Q: Which surface of the target, thioredoxin, does this 64-residue minibinder cover?

Target: MSEDQQAYHVVCPHCQATNRVPAARLSAAPNCGKCSKPILTGTPHELNAQTVNKVIQKNDVLTIVDFWASWCQPCLMMAPEFKTAASQLPQVVFAKVQTDKYEQAAAPYNIRSLPTMVAFRNGKEVARQSGALPSNQIVQWVQSLKA

Starting binder: DDDRRFYRRILREIREFLRQEYRYDNFRIYNIRFFRRGDNYYVSFYARRLGSNDIYALVLRFRR

Folding the sequences together gives this model.
Amino acid sequence: MSEDQQAYHVVCPHCQATNRVPAARLSAAPNCGKCSKPILTGTPHELNAQTVNKVIQKNDVLTIVDFWASWCQPCLMMAPEFKTAASQLPQVVFAKVQTDKYEQAAAPYNIRSLPTMVAFRNGKEVARQSGALPSNQIVQWVQSLKA
Amino acid sequence: DDDRRFYRRILREIREFLRQEYRYDNFRIYNIRFFRRGDNYYVSFYARRLGSNDIYALVLRFRR
């Protein structure tokens, strides 16, 4: 009963409108109520300096952010694994921040190593994981956070 | 001599980071590579957790 009545706020990656998505529809590829484009598509969203804080603060759905840099070889190795993990967990928001491009926007999150995945729920950091992982370990880590 | 001292310091920093991050530091550390980006110095490495097949690849910033 409470699961069917629970709704999550999800920021549209295209137009930044905040959407209310019922829990039962998170895996159903819902469309943004403002721009009609799909949200929660099972693909990582690229964030920039104007969007990263809003997504983190306004999403109350579980949101995994990959902090990476273009010169970071382990980051590049993980990119396809992160995409594969996202495709297996469409009810979770996967997003990326390129730290060498958006240094000031990444600074509040105190990234000491790359890549680092940081998990947010209800606008708050709930966990982080340093280092490149294969997709099955990313999925396992994310699933451990849903409880 | 200076290279040896530098290498030992970086290994200590890597092990300290791993201990803080994973609460464990019994890793085999390998493929250690150093590089610079602007005014920042980095070390790239692999860390395999001994007793498992878990391998972590990461880049850590350090001070010269």

A: It covers the target's stretch from Trp71 to Pro74, the loop from Arg112 to Pro115, and the segment from Arg128 to Leu133. The structures and binding effects described here are all computed, and none has been tested experimentally.

Q: The first round is E21R. The binder's helical Glu21 rests against the target's Ser130. What does reversing its charge do?

A: The predicted stability of the complex is about the same, so Glu21 stays. Arg21 hydrogen-bonds to Ser130 and lies against the target's Arg128, where like charges may offset any gain.

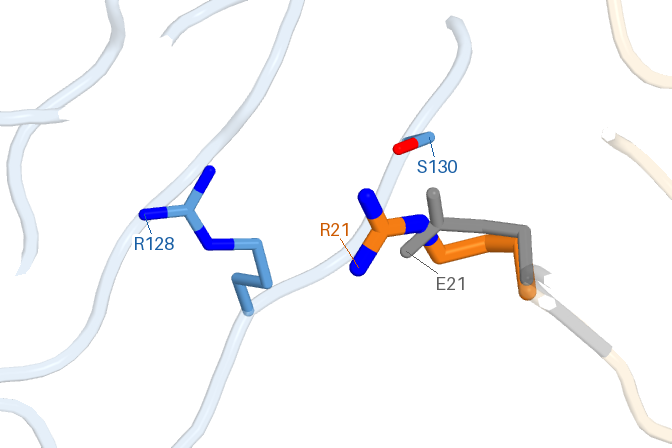
E21R beside the target's Arg128 and Ser130, with the old side chain gray, the new one orange and target residues blue. The close-ups each come from a single predicted structure, whose polar contacts are dashed; the text follows the consensus of the predictions, so the two can differ.

Q: Ser44, on the binder's third strand, has no consistent contact with the target. What about S44Q?

A: It is predicted to stabilize the complex and becomes the current lead. Gln44 hydrogen-bonds to the target's Gln73 and presses against Pro74, apparently spanning a gap that serine is too short to cross.

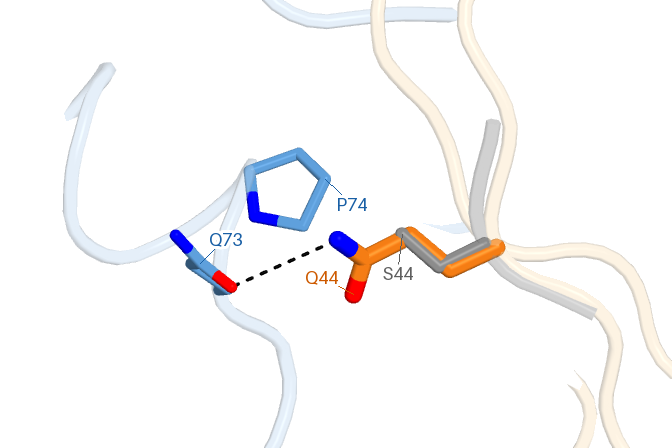
S44Q with the target's Gln73 and Pro74.

Q: On the binder's fourth strand, Ala57 touches the target's Pro74 and forms a backbone hydrogen bond with Ala132. How does A57P fare?

A: The models predict a more stable complex, and the mutation joins the lead. Pro57 keeps both interactions and adds packing against Ala132. Proline cannot donate a backbone hydrogen bond, but its carbonyl can still accept one, and its ring probably adds nonpolar contact while stiffening the strand.

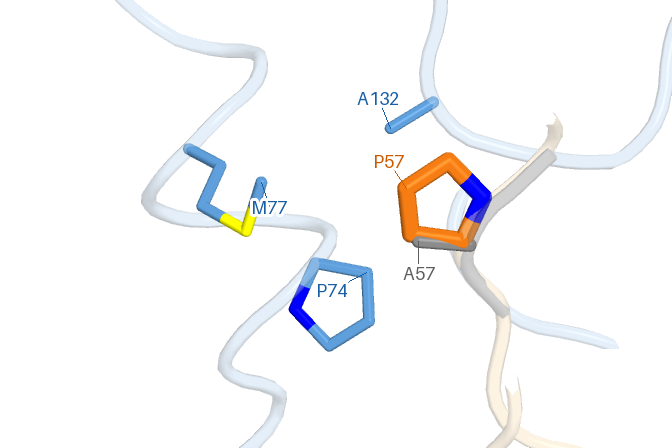
A57P with the target's Pro74, Met77 and Ala132.

Q: Ile55, on the same strand, only grazes the target's Ala132. What happens with I55V?

A: Predicted stability hardly moves, and Ile55 is retained. Valine is just as marginal a contact, so the missing carbon probably contributes little.

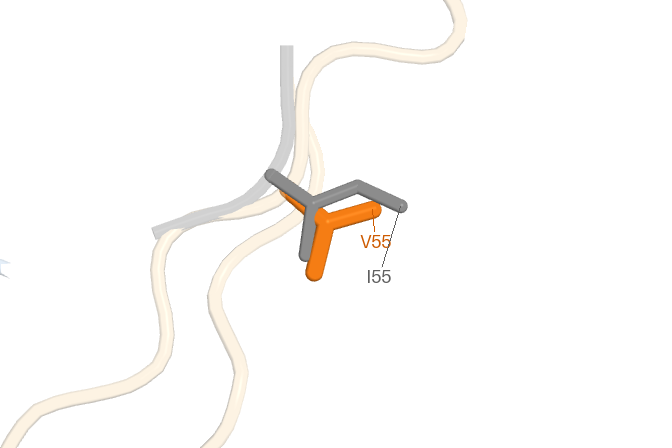
I55V, with no target residue close enough to be drawn.

Q: Further along, the binder's Val59 lies against the target's Pro74 and pairs through its backbone with Leu114. And V59A?

A: This is predicted to destabilize the complex, so valine stays. Ala59 keeps the backbone bond and touches the target's Trp71, but loses Pro74. A lone methyl group likely leaves this nonpolar spot underfilled.

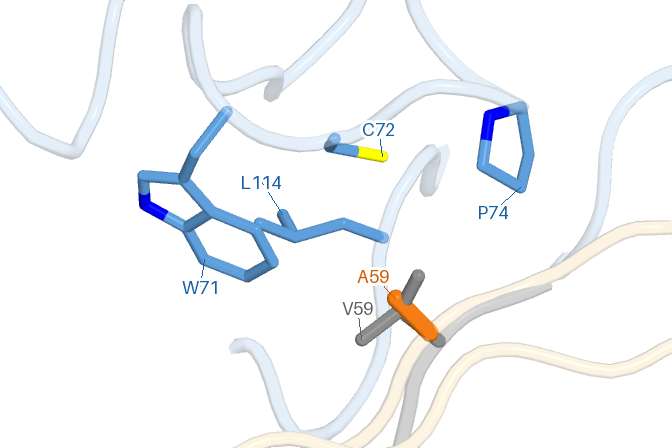
V59A with the target's Trp71, Cys72, Pro74 and Leu114.

Q: Arg37, on the binder's second strand, leans on the target's Trp71. What does R37D do?

A: A less stable complex is predicted, and the lead keeps arginine. Asp37 still touches Trp71 and even hydrogen-bonds to it, so the contacts alone do not explain the loss. Arginine's long, positive side chain may suit the aromatic ring better, and the target's nearby Asp100 may repel a carboxylate.

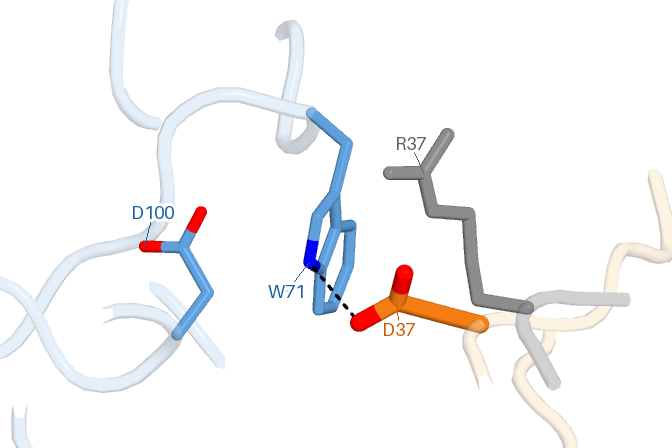
R37D with the target's Trp71 and Asp100.

Q: The binder's Tyr42, on the third strand, also meets Trp71. What comes of Y42F?

A: The prediction is essentially unchanged, and Tyr42 remains. Phenylalanine contacts Trp71 too, suggesting that the hydroxyl adds little.

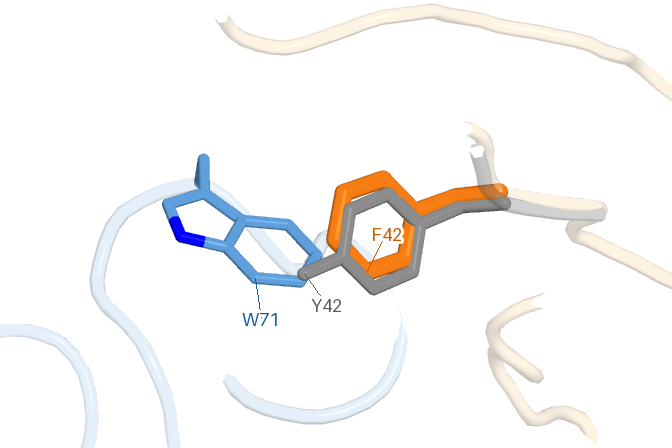
Y42F with the target's Trp71.

Q: In the binder's helix, Phe17 sits against the target's Arg112, Ser113 and Ser130. How about F17N?

A: The mutation is predicted to destabilize the complex and is set aside. Asn17 only brushes Ser113, and the binder's Leu58 loses contact with the target's Gly131. The small amide probably cannot cover the surface that the ring does.

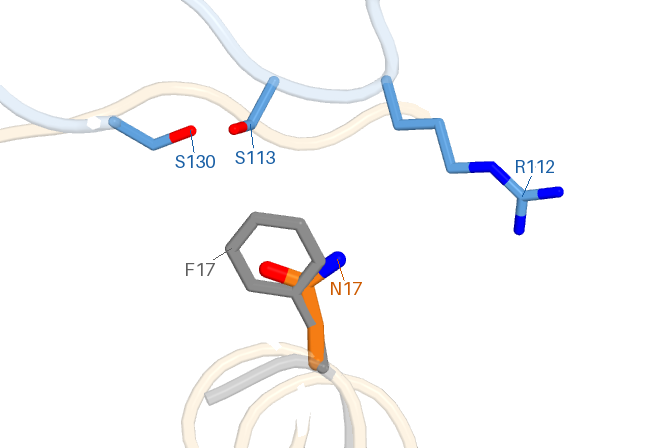
F17N with the target's Arg112, Ser113 and Ser130.

Q: Tyr22, also in that helix, hydrogen-bonds to the target's Gln129 and the backbone of Ser130. What is the effect of Y22F?

A: It is predicted to stabilize the complex, making a new lead. Phe22 gives up both hydrogen bonds and packs against Ser130, which the binder's Phe17 no longer touches, while Val59 picks up the target's Cys72. Perhaps those bonds do not repay the cost of stripping water from the hydroxyl.

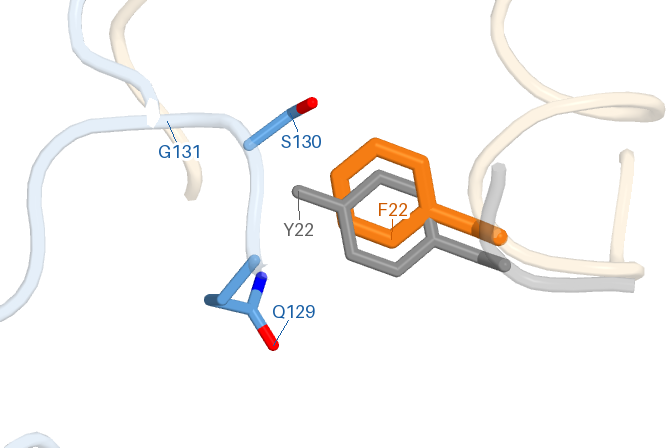
Y22F with the target's Gln129, Ser130 and Gly131.

Q: Back at the binder's Tyr42, which lies on the target's Trp71, what does Y42Q do?

A: The predicted destabilization is large, so tyrosine stays. Gln42 still reaches Trp71, but the binder's Phe35 loses its contact there. Since phenylalanine is tolerated at position 42, the ring seems to be what matters, possibly by also holding Phe35 in place.

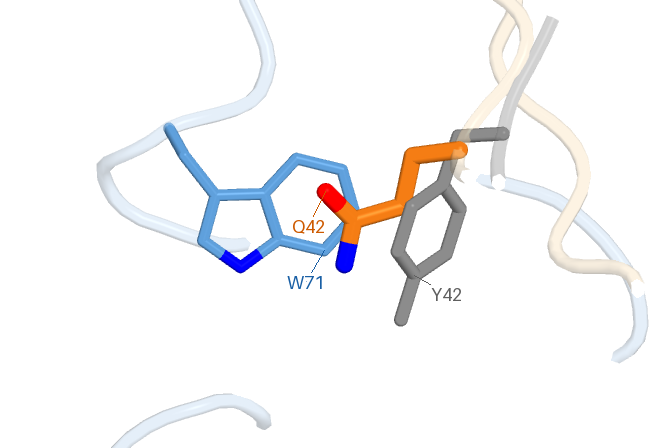
Y42Q with the target's Trp71.

Q: Tyr46, on the binder's third strand, makes only glancing contact with the target's Met77. What about Y46A?

A: No real change in stability is predicted, and the lead keeps Tyr46. Alanine has no lasting target contact, which suggests that the ring does little at the interface.

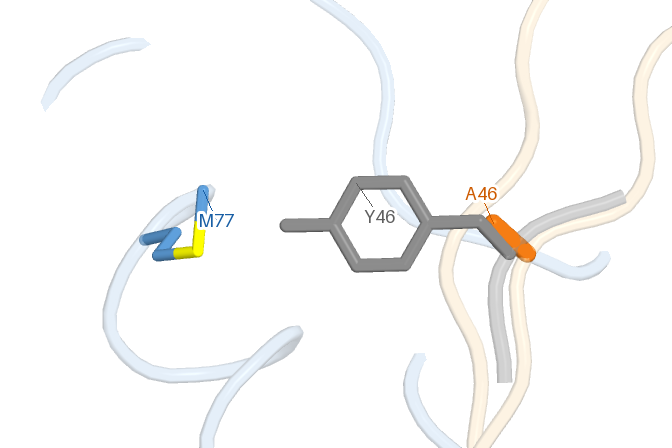
Y46A with the target's Met77.

Q: Y42F comes up again, now in the lead carrying Phe22, with Tyr42 still against the target's Trp71. How does it compare?

A: It is again predicted to be neutral and is not adopted. Phe42 maintains the Trp71 contact, consistent with either ring serving.

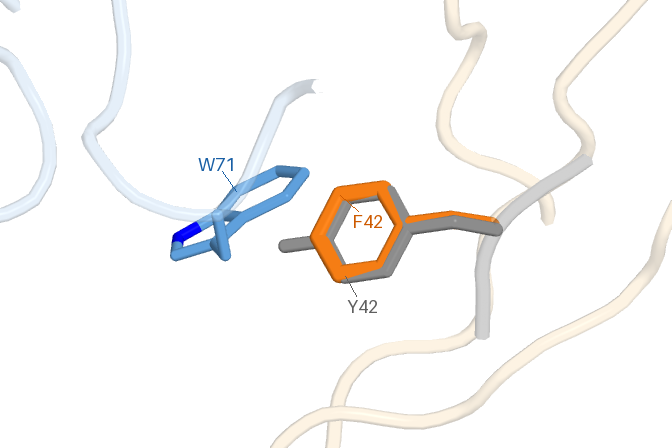
Y42F in the Phe22 background, with the target's Trp71.

Q: The binder's Gln44 hydrogen-bonds to the target's Gln73 and touches Pro74. What follows from Q44F?

A: Destabilization is predicted, leaving glutamine in place. Phe44 keeps Pro74 but cannot make the hydrogen bond, and the binder's Val59 loses Cys72. New contacts from the binder's Leu60 and Arg61 to the target's Arg112 apparently do not compensate. Taken with serine, this suggests a need for both reach and a polar tip.

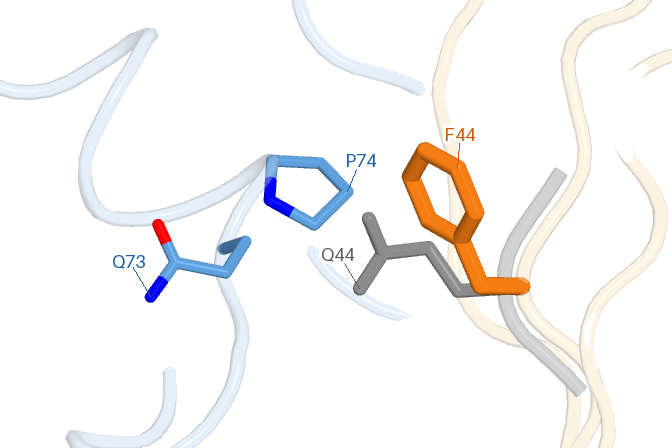
Q44F with the target's Gln73 and Pro74.

Q: The binder's Val59 now touches the target's Trp71, Cys72 and Pro74, besides its backbone bond to Leu114. How does V59N do?

A: It is predicted to destabilize the complex and is dropped. Asn59 holds the backbone bond and contacts Trp71 and Leu114, but loses Cys72 and Pro74. Both alanine and asparagine give up Pro74, so valine's branched, nonpolar shape probably fits this spot better.

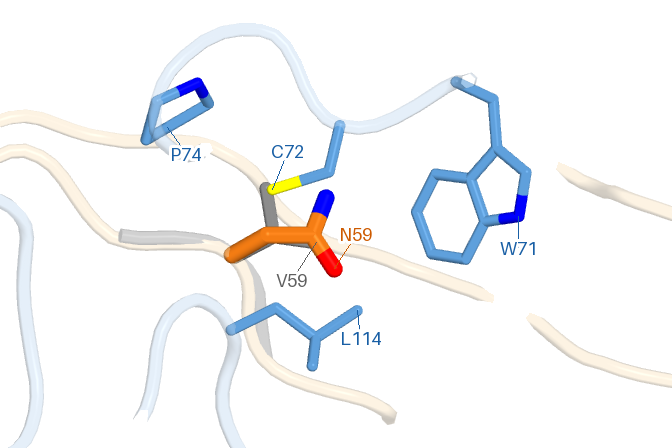
V59N with the target's Trp71, Cys72, Pro74 and Leu114.

Q: Its neighbor on the strand, Leu58, rests on the target's Gly131. What about L58F?

A: The complex is predicted to be far less stable, so leucine remains. Phe58 touches both Gly131 and Ser130, while the binder's Phe22 loses Ser130. The larger ring may crowd the space and push Phe22 aside.

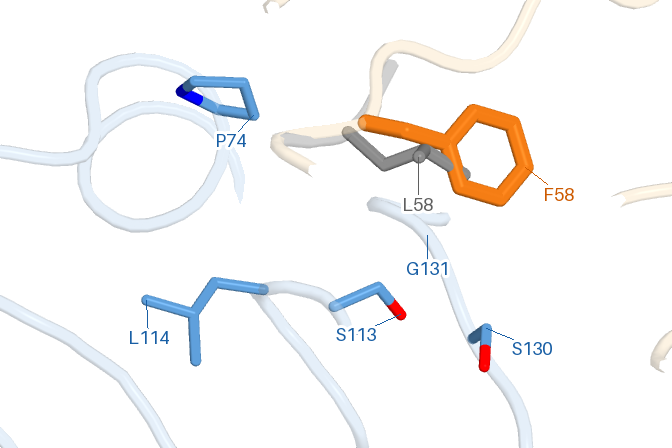
L58F with the target's Pro74, Ser113, Leu114, Ser130 and Gly131.

Q: Phe35, on the binder's second strand, packs against the target's Trp71. What does F35L change?

A: Predicted stability stays roughly level, and Phe35 is kept. Leucine also contacts Trp71, so a sizable nonpolar side chain may suffice. Around the target's Arg112, the binder trades a hydrogen bond from Gln20 for contacts from Leu60 and Arg61.

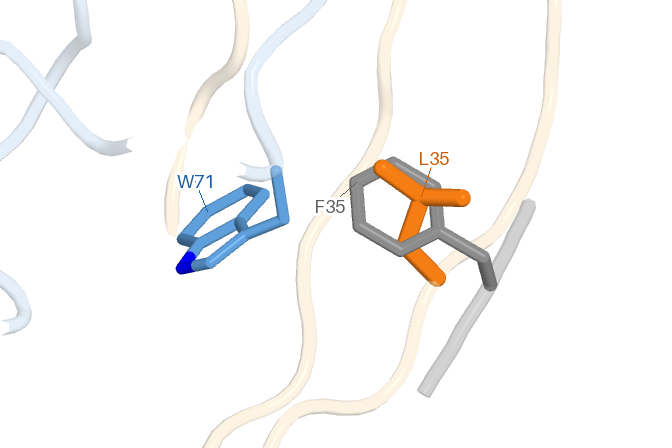
F35L with the target's Trp71.

Q: Which design comes out best overall?

A: The one carrying Y22F+S44Q+A57P. Its interface is modeled with confidence, and it is predicted to form a far more stable complex than the starting binder.

Final binder: DDDRRFYRRILREIREFLRQEFRYDNFRIYNIRFFRRGDNYYVQFYARRLGSNDIYPLVLRFRR

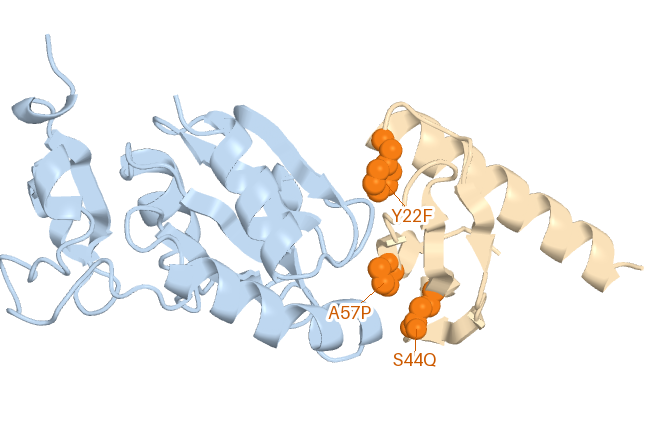
The final complex, with the target pale blue, the binder pale orange and the side chains that differ from the start as orange spheres.

Q: What does this target want from a binder?

A: The predictions favor a strand that pairs with the target's backbone at Leu114 and Ala132, carrying proline at binder position 57, leucine at 58 and valine at 59. Around the target's Trp71, they favor an aromatic ring at 42, arginine over aspartate at 37, and phenylalanine or leucine at 35. Glutamine at 44 suits the target's Gln73 and Pro74. In the binder's helix, phenylalanine is preferred at 17, against Arg112 and Ser113, and at 22, against Ser130. Positions 21, 46 and 55 tolerate the mutations tried.

The models argue against replacing the rings at 17 or 42 with amides, putting a ring at 44 or 58, or making 59 smaller or polar. The largest predicted losses come from glutamine at 42 and phenylalanine at 58, each of which keeps its own contact while another binder residue loses one.